# An antibody against a Marinomonas plasmid stabilization protein

A tyrosine sits in the middle of this binding site, on a helix that runs beside a strand. Nonpolar side chains surround it, and charged ones mark the edges. The target is a plasmid stabilization system protein from Marinomonas, possibly just one domain of it, and the binder is an antibody Fv.

Target sequence: MGSTAYGAECSDKKSMEVADEYSQALMNGEVFKRAKVLKRHHPSKRKEVASYIKAGDLYYTIYTLVSNDCVAHMIKRTKGRY

Starting heavy and light chains: VH: QVQLVQSGAEVKKPGSSVKVSCKASGGPFYSYNISWVRQAPGQGLEWMGWINVAAGKTNYAQKFQGRVIITADESSNTAYMELNSLKSEDTAVYYCAKDDLSLSADTGGQLDSFLDIWGQGTMVTVSS VL: DIVLTQTPLSLPVSLGDQASISCRSSQSLLHSNGNTYLHWYLQKPGQSPKLLIYKVSNRYSGVPDRFSGSGSGTDFTLKISRVEAEDLGVYFCSQQDYRTPHTFGAGTKLELK

Co-folded model of the target and the binder:
Amino acid sequence: MGSTAYGAECSDKKSMEVADEYSQALMNGEVFKRAKVLKRHHPSKRKEVASYIKAGDLYYTIYTLVSNDCVAHMIKRTKGRY
Amino acid sequence: QVQLVQSGAEVKKPGSSVKVSCKASGGPFYSYNISWVRQAPGQGLEWMGWINVAAGKTNYAQKFQGRVIITADESSNTAYMELNSLKSEDTAVYYCAKDDLSLSADTGGQLDSFLDIWGQGTMVTVSS
Amino acid sequence: DIVLTQTPLSLPVSLGDQASISCRSSQSLLHSNGNTYLHWYLQKPGQSPKLLIYKVSNRYSGVPDRFSGSGSGTDFTLKISRVEAEDLGVYFCSQQDYRTPHTFGAGTKLELK
């Protein structure tokens, strides 16, 4: 049980940064609210992160899964809201 | 398990249009980047364009600009490729393929993109 | 557009042989972030293409370790250490980085002697 080798976990700060970078690139948008770590998975050390993105006139929440080596991909998003 | 299932084969006359569907299952369709790639008989693969479903953004290969329309319907988890003004040279198998875009830290915002799941292909035959 | 040139176009082998397929790009595929967005696909007879290798050397899930990719800049190689019957088909290299038009090599047909 337990984590992989030392340095195998992506910190909360880095996870939020990579999630925001991912979400901005995906939506061609800008962050309008600070990201939040919603869930921490064990033993994989993956994190679910909410990013808050304005794209055009709409506001989205993008939920990403961030791996222990700081790789983000989307798991879901909200519909755009004005 | 993610699957992409395409509509059936079509026989078309020159000058007409075709619209091929690609239904996704087993994963979050709105997170996909869907590419369309065709293969003429005995030939290689030719990329036509993609749609970023989440953003509703398209990108078309220059060769097909003005003739191809790629769309997505989130409510049915289905992407579409419409090719207009068909010529005999458009006879090919048309594939849809997806990637789950991802981003690694320290890439300068560069999304990874590679086509990991492909549909079964749709044969479109254009003949007089 | 970036042109990918594959050699050979046809590669006859016996089962158990080593096989090597080359892909050369008309310009460097090295991105400023240090990654290289060059991928390999296999299309078996009558089937859709399947991803084998992404970003030069990373084997996709379920791909046997007899497949390896290498290279940098403009020169890339796919190697099969011991060819099996299920490996027969057409191999395509591709450059895909989301932003530029995707391109494919013309393919290399791996076939029995």

All structures and changes in binding here are computed, and none has been checked by measurement. Numbering runs sequentially along each chain, without a standard antibody scheme. Each mutant is built on the working design, the best one so far, and compared with it.

## CDR-H3 between helix and strand

Heavy-chain Ser102 lightly touches the target's Tyr22, Val71, Ala72 and His73. Changing it to lysine, S102K, is predicted to reduce affinity sharply. The mutant has no reliable bound pose, perhaps because a long, charged side chain cannot fit between helix and strand.

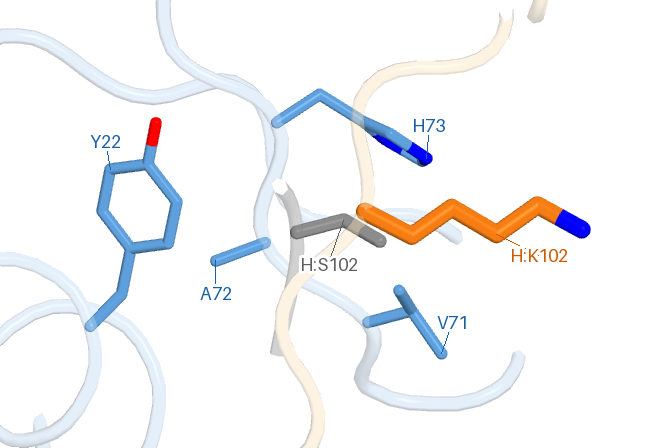
Heavy-chain S102K near target Tyr22, Val71, Ala72 and His73, with the old side chain gray, the new one orange and target residues blue. Only one of the repeated predictions is pictured each time, with dashes for its possible hydrogen bonds; a bond that most other predictions lack is treated as absent in the text.

Heavy-chain S102G removes that same serine's side chain altogether. This should make binding weaker. The pose shifts, leaving the glycine grazing target Lys79. Glycine's flexibility may loosen a loop that serine helps hold in shape.

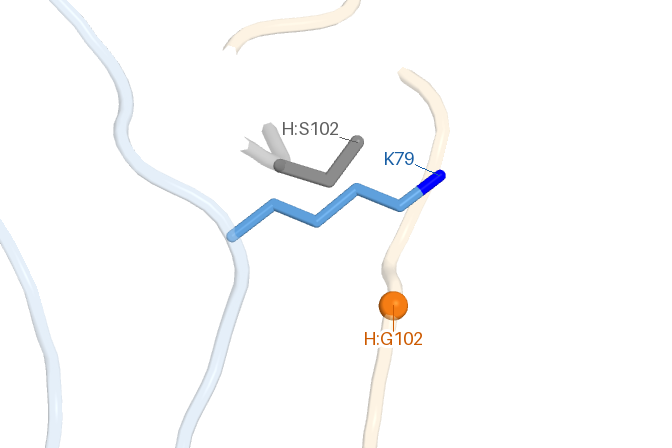
Heavy-chain S102G with target Lys79, the old binder superimposed on the new pose.

## CDR-H2 and the CDR3 loops

Heavy-chain Ala55, in CDR-H2, rests against target Met27. According to the prediction, A55N makes the binder worse at holding the target. The asparagine keeps that contact and adds a hydrogen bond to the backbone of target Leu26. Pulling a polar group out of water beside methionine may cost more than the bond repays.

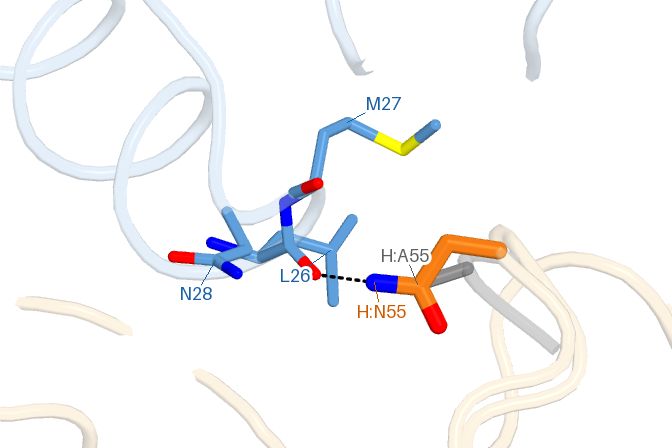
Heavy-chain A55N beside target Leu26, Met27 and Asn28.

Back in CDR-H3, heavy-chain Ser104 brushes the target's Val18, Cys70 and Val71. The computed effect of S104F is to weaken binding greatly, and no convincing pose emerges. The neighbors are nonpolar, but a broad, rigid ring may be the wrong shape for this spot.

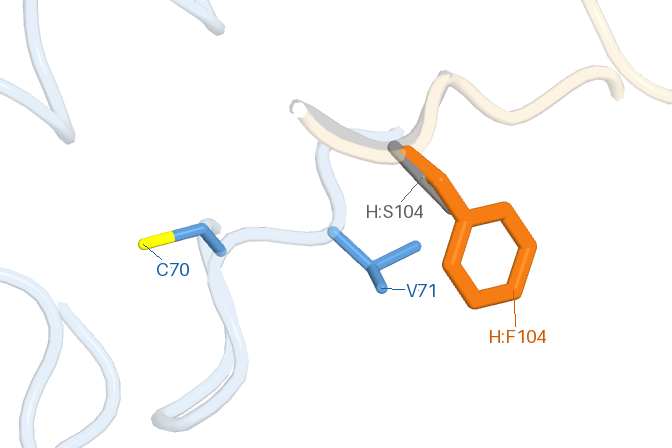
Heavy-chain S104F beside target Cys70 and Val71.

Light-chain Asp97, in CDR-L3, has no lasting contact with the target. The D97G variant is expected to be far less able to bind. Its pose is uncertain, and the contacts do not explain why. The aspartate might support the antibody's own loops.

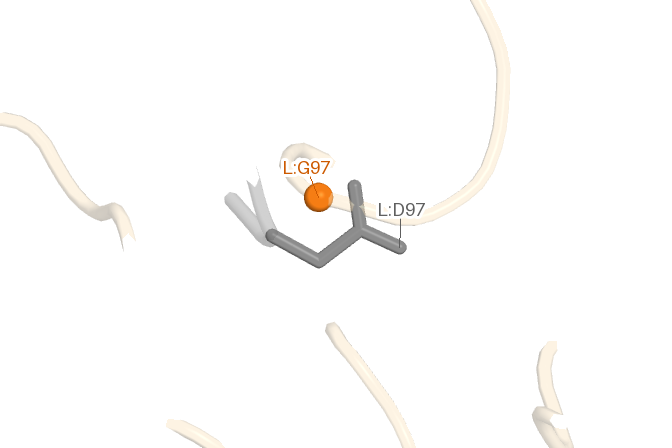
Light-chain D97G, with no target residue near enough to draw.

Heavy-chain Leu101 hydrogen bonds through its backbone to target Tyr22. L101I, compared with the working design, is predicted to lower affinity by a wide margin. The model settles on no dependable pose. Isoleucine matches leucine in size but branches closer to the backbone, so the fit here probably depends on exact shape.

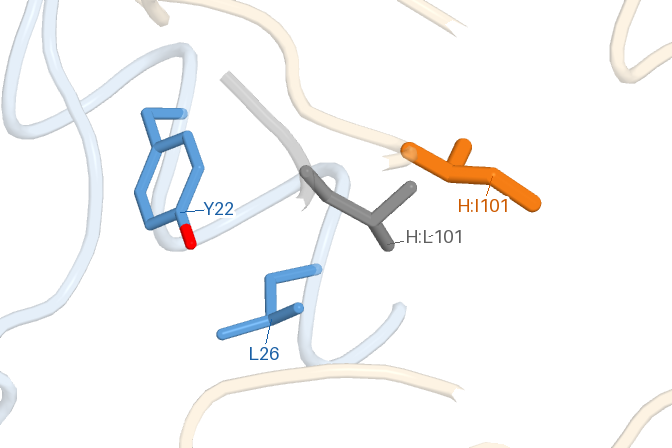
Heavy-chain L101I near target Tyr22 and Leu26, the mutant superimposed on the earlier design's pose.

Heavy-chain Asp106 forms a salt bridge with target Lys14. Introducing D106R should make binding much weaker. Again the complex cannot be placed with confidence. The likely cause is that an attracting pair becomes two positive charges facing each other.

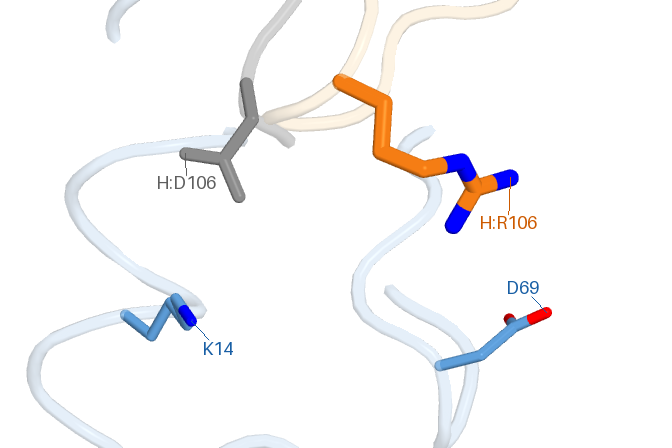
Heavy-chain D106R with target Lys14 and Asp69.

## The two ends of the target strand

Heavy-chain Tyr30, in CDR-H1, lies against the target's Lys76 and Arg77. According to the prediction, Y30F leaves the binder about as good at holding the target as before. The phenylalanine contacts Met74, Ile75 and Lys76 along the strand, suggesting that the hydroxyl adds little. The working design keeps tyrosine.

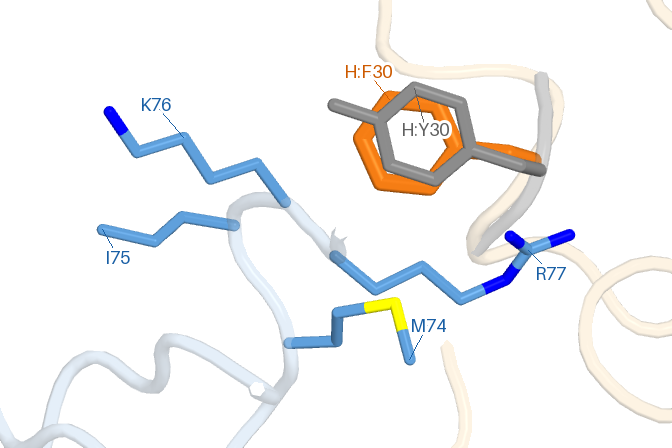
Heavy-chain Y30F along target Met74, Ile75, Lys76 and Arg77.

At the strand's other end, heavy-chain S104R replaces the serine that skims target Val18, Cys70 and Val71. Its modelled effect is to strengthen binding greatly. The arginine makes a salt bridge with target Asp69 and packs against Val71. Elsewhere, heavy-chain Ala54 gains contact with target Met74, and heavy-chain Ala105 with target Val18.

Since both phenylalanine and arginine are large, size alone cannot explain their different outcomes. Arginine's flexible stem can probably follow the nonpolar surface while delivering its charge to the aspartate. S104R joins the working design.

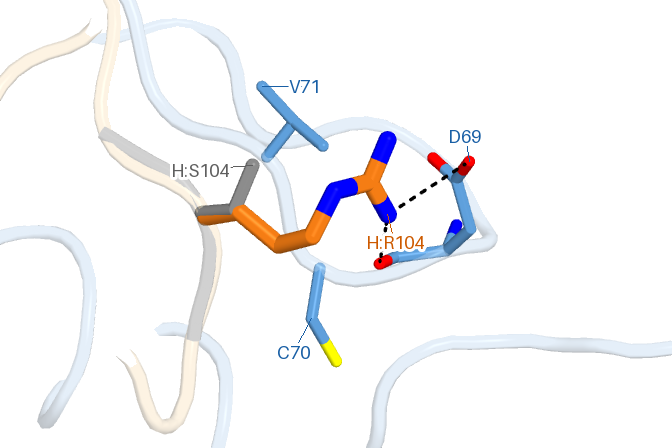
Heavy-chain S104R with target Asp69, Cys70 and Val71.

## Around Leu26, Met27 and Arg77

Heavy-chain Ala55 still sits against target Met27, and A55S gives it a hydroxyl. This variant is expected to be less able to bind. The serine loses the methionine contact and only grazes target Leu26. As with asparagine, polarity seems poorly suited to this patch.

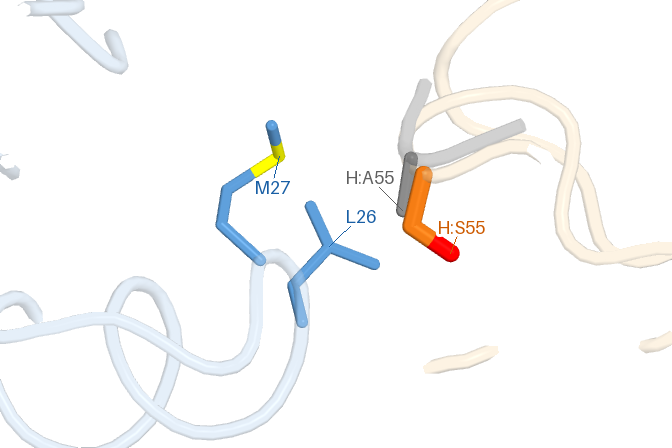
Heavy-chain A55S beside target Leu26 and Met27.

The next mutant combines heavy-chain Y30K and L101F. In the working design, Tyr30 leans on target Met74 and Lys76, while Leu101 lightly touches target Tyr22, Leu26 and His73. Together, the mutations are predicted to reduce affinity severely, and no trustworthy pose results. Lysine could be repelled by the basic end of the strand, or phenylalanine could crowd the helix, but neither can be blamed individually.

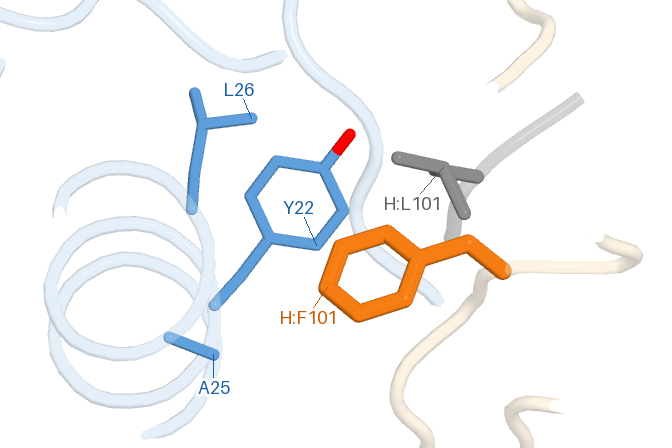
Heavy-chain L101F, from the double mutant, near target Tyr22, Ala25 and Leu26.

Heavy-chain Val53, in CDR-H2, just reaches target Arg77. Adding V53Y should make binding far weaker. The tyrosine makes no more of that contact, and salt bridges disappear between heavy-chain Glu74 and target Arg77 and between heavy-chain Asp106 and target Lys14. These lie at opposite ends of the site, so the ring may disturb how the whole antibody sits.

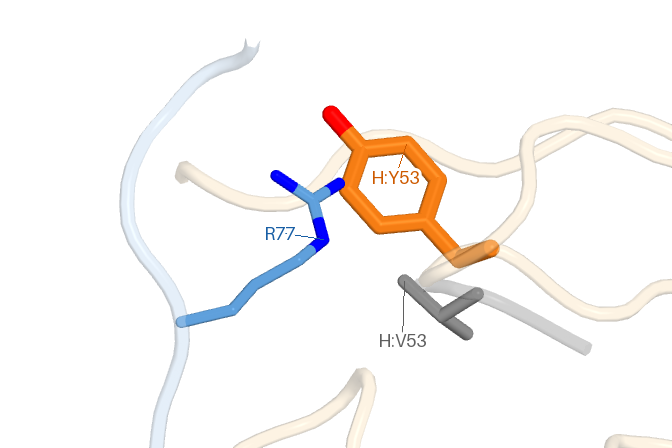
Heavy-chain V53Y beside target Arg77.

## The helix face and neighboring loops

Heavy-chain Leu103 packs against target Glu21 and Tyr22, and shares a backbone hydrogen bond with target Ala72. According to the prediction, L103M makes the binder better at holding the target. Methionine keeps those contacts and also reaches target Val18, while heavy-chain Ala105 gains contact with target Lys14. An unbranched, flexible side chain probably follows the helix more closely. L103M is carried forward.

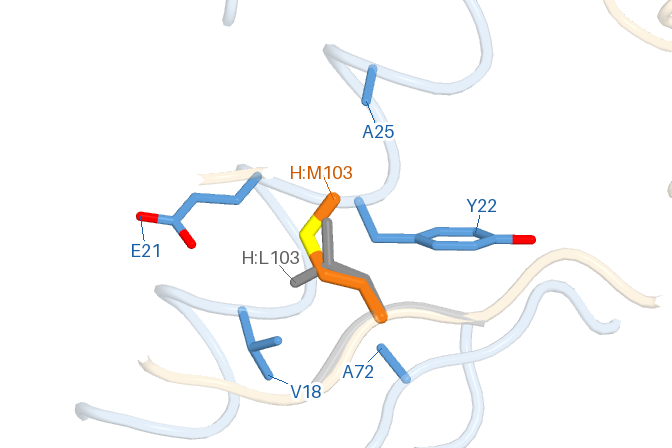
Heavy-chain L103M with target Val18, Glu21, Tyr22, Ala25 and Ala72.

Heavy-chain A55S returns in this new background, where the alanine still contacts target Met27. Its computed effect is to weaken binding substantially. This time serine stays against the methionine, but heavy-chain Tyr30 loses a hydrogen bond to the backbone of target Ile75. The contacts differ from the earlier serine mutant, yet both results fit a preference for nonpolar alanine.

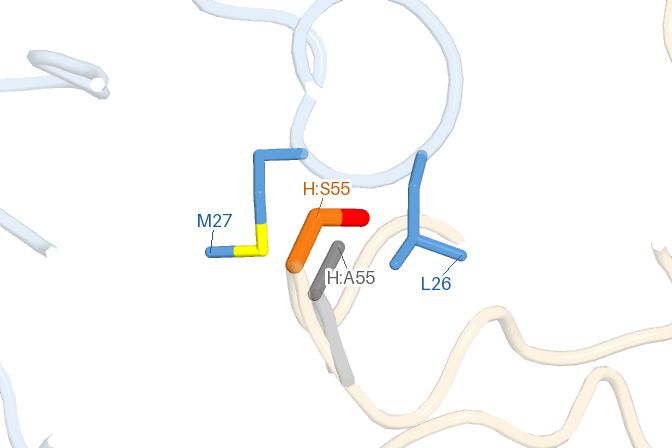
Heavy-chain A55S in the L103M background, beside target Leu26 and Met27.

Heavy-chain Y30S and D99A come as a pair. Tyr30 packs against target Met74 and Lys76 and hydrogen bonds to the backbone of Ile75, whereas Asp99, in CDR-H3, has no steady target contact. This variant is expected to be better able to bind.

Ser30 only brushes target Met74, Ala99 remains out of contact, and heavy-chain Leu101 now packs against target Leu26. Shedding a ring or a charge may let the loops settle closer, but the contacts give no clear explanation and neither mutation can take the credit alone. Both enter the working design.

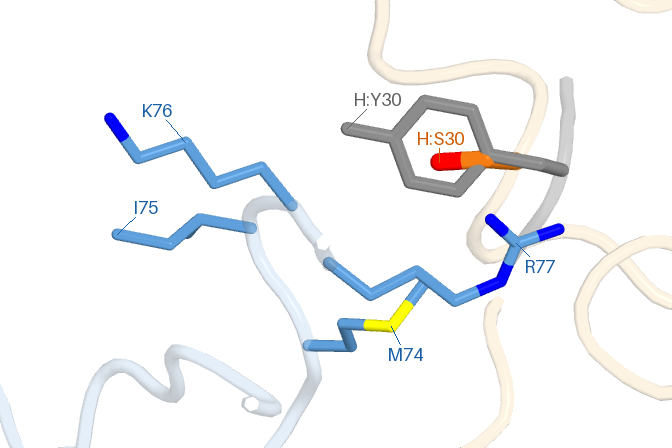
Heavy-chain Y30S, from the double mutant, near target Met74, Ile75, Lys76 and Arg77.

## The assembled interface

The best design overall carries heavy-chain Y30S, D99A, L103M and S104R. It is predicted to bind far better than the starting antibody, with a confidently modelled interface.

Final sequences: VH: QVQLVQSGAEVKKPGSSVKVSCKASGGPFSSYNISWVRQAPGQGLEWMGWINVAAGKTNYAQKFQGRVIITADESSNTAYMELNSLKSEDTAVYYCAKADLSMRADTGGQLDSFLDIWGQGTMVTVSS VL: DIVLTQTPLSLPVSLGDQASISCRSSQSLLHSNGNTYLHWYLQKPGQSPKLLIYKVSNRYSGVPDRFSGSGSGTDFTLKISRVEAEDLGVYFCSQQDYRTPHTFGAGTKLELK

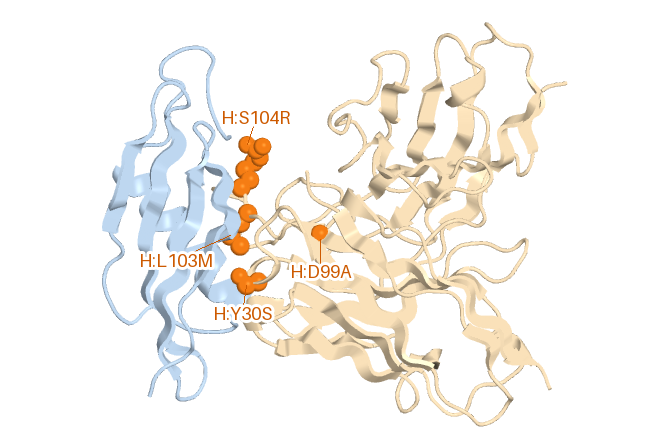
The final complex, with the target pale blue, the binder pale orange and side chains that differ from the start shown as orange spheres.

## What this target wants

The predictions favor a CDR-H3 that grips helix and strand together. Heavy-chain Met103 and Ala105 make backbone hydrogen bonds with target Ala72 and Cys70, while heavy-chain Leu101, Met103 and Leu111 gather around target Tyr22. Shape matters here, with leucine preferred at heavy-chain position 101, small serine at 102 and flexible methionine at 103.

At the edges, the models favor complementary charges: heavy-chain Arg104 for target Asp69, heavy-chain Asp106 for target Lys14, and the heavy-chain framework residue Glu74 for target Arg77. CDR-H2 does well with small nonpolar side chains, its Ala54 and Ala55 covering target Leu26, Met74 and Met27, while heavy-chain Asn52 bonds to the Leu26 backbone. Heavy-chain position 30 needs no ring, at least alongside D99A.

In the heavy chain, the predictions argue against aromatic rings at 53 and 104, polar replacements at 55, isoleucine at 101, lysine or glycine at 102, and positive charge at 106. They also favor keeping light-chain Asp97 over glycine, even though it makes no steady contact with the target.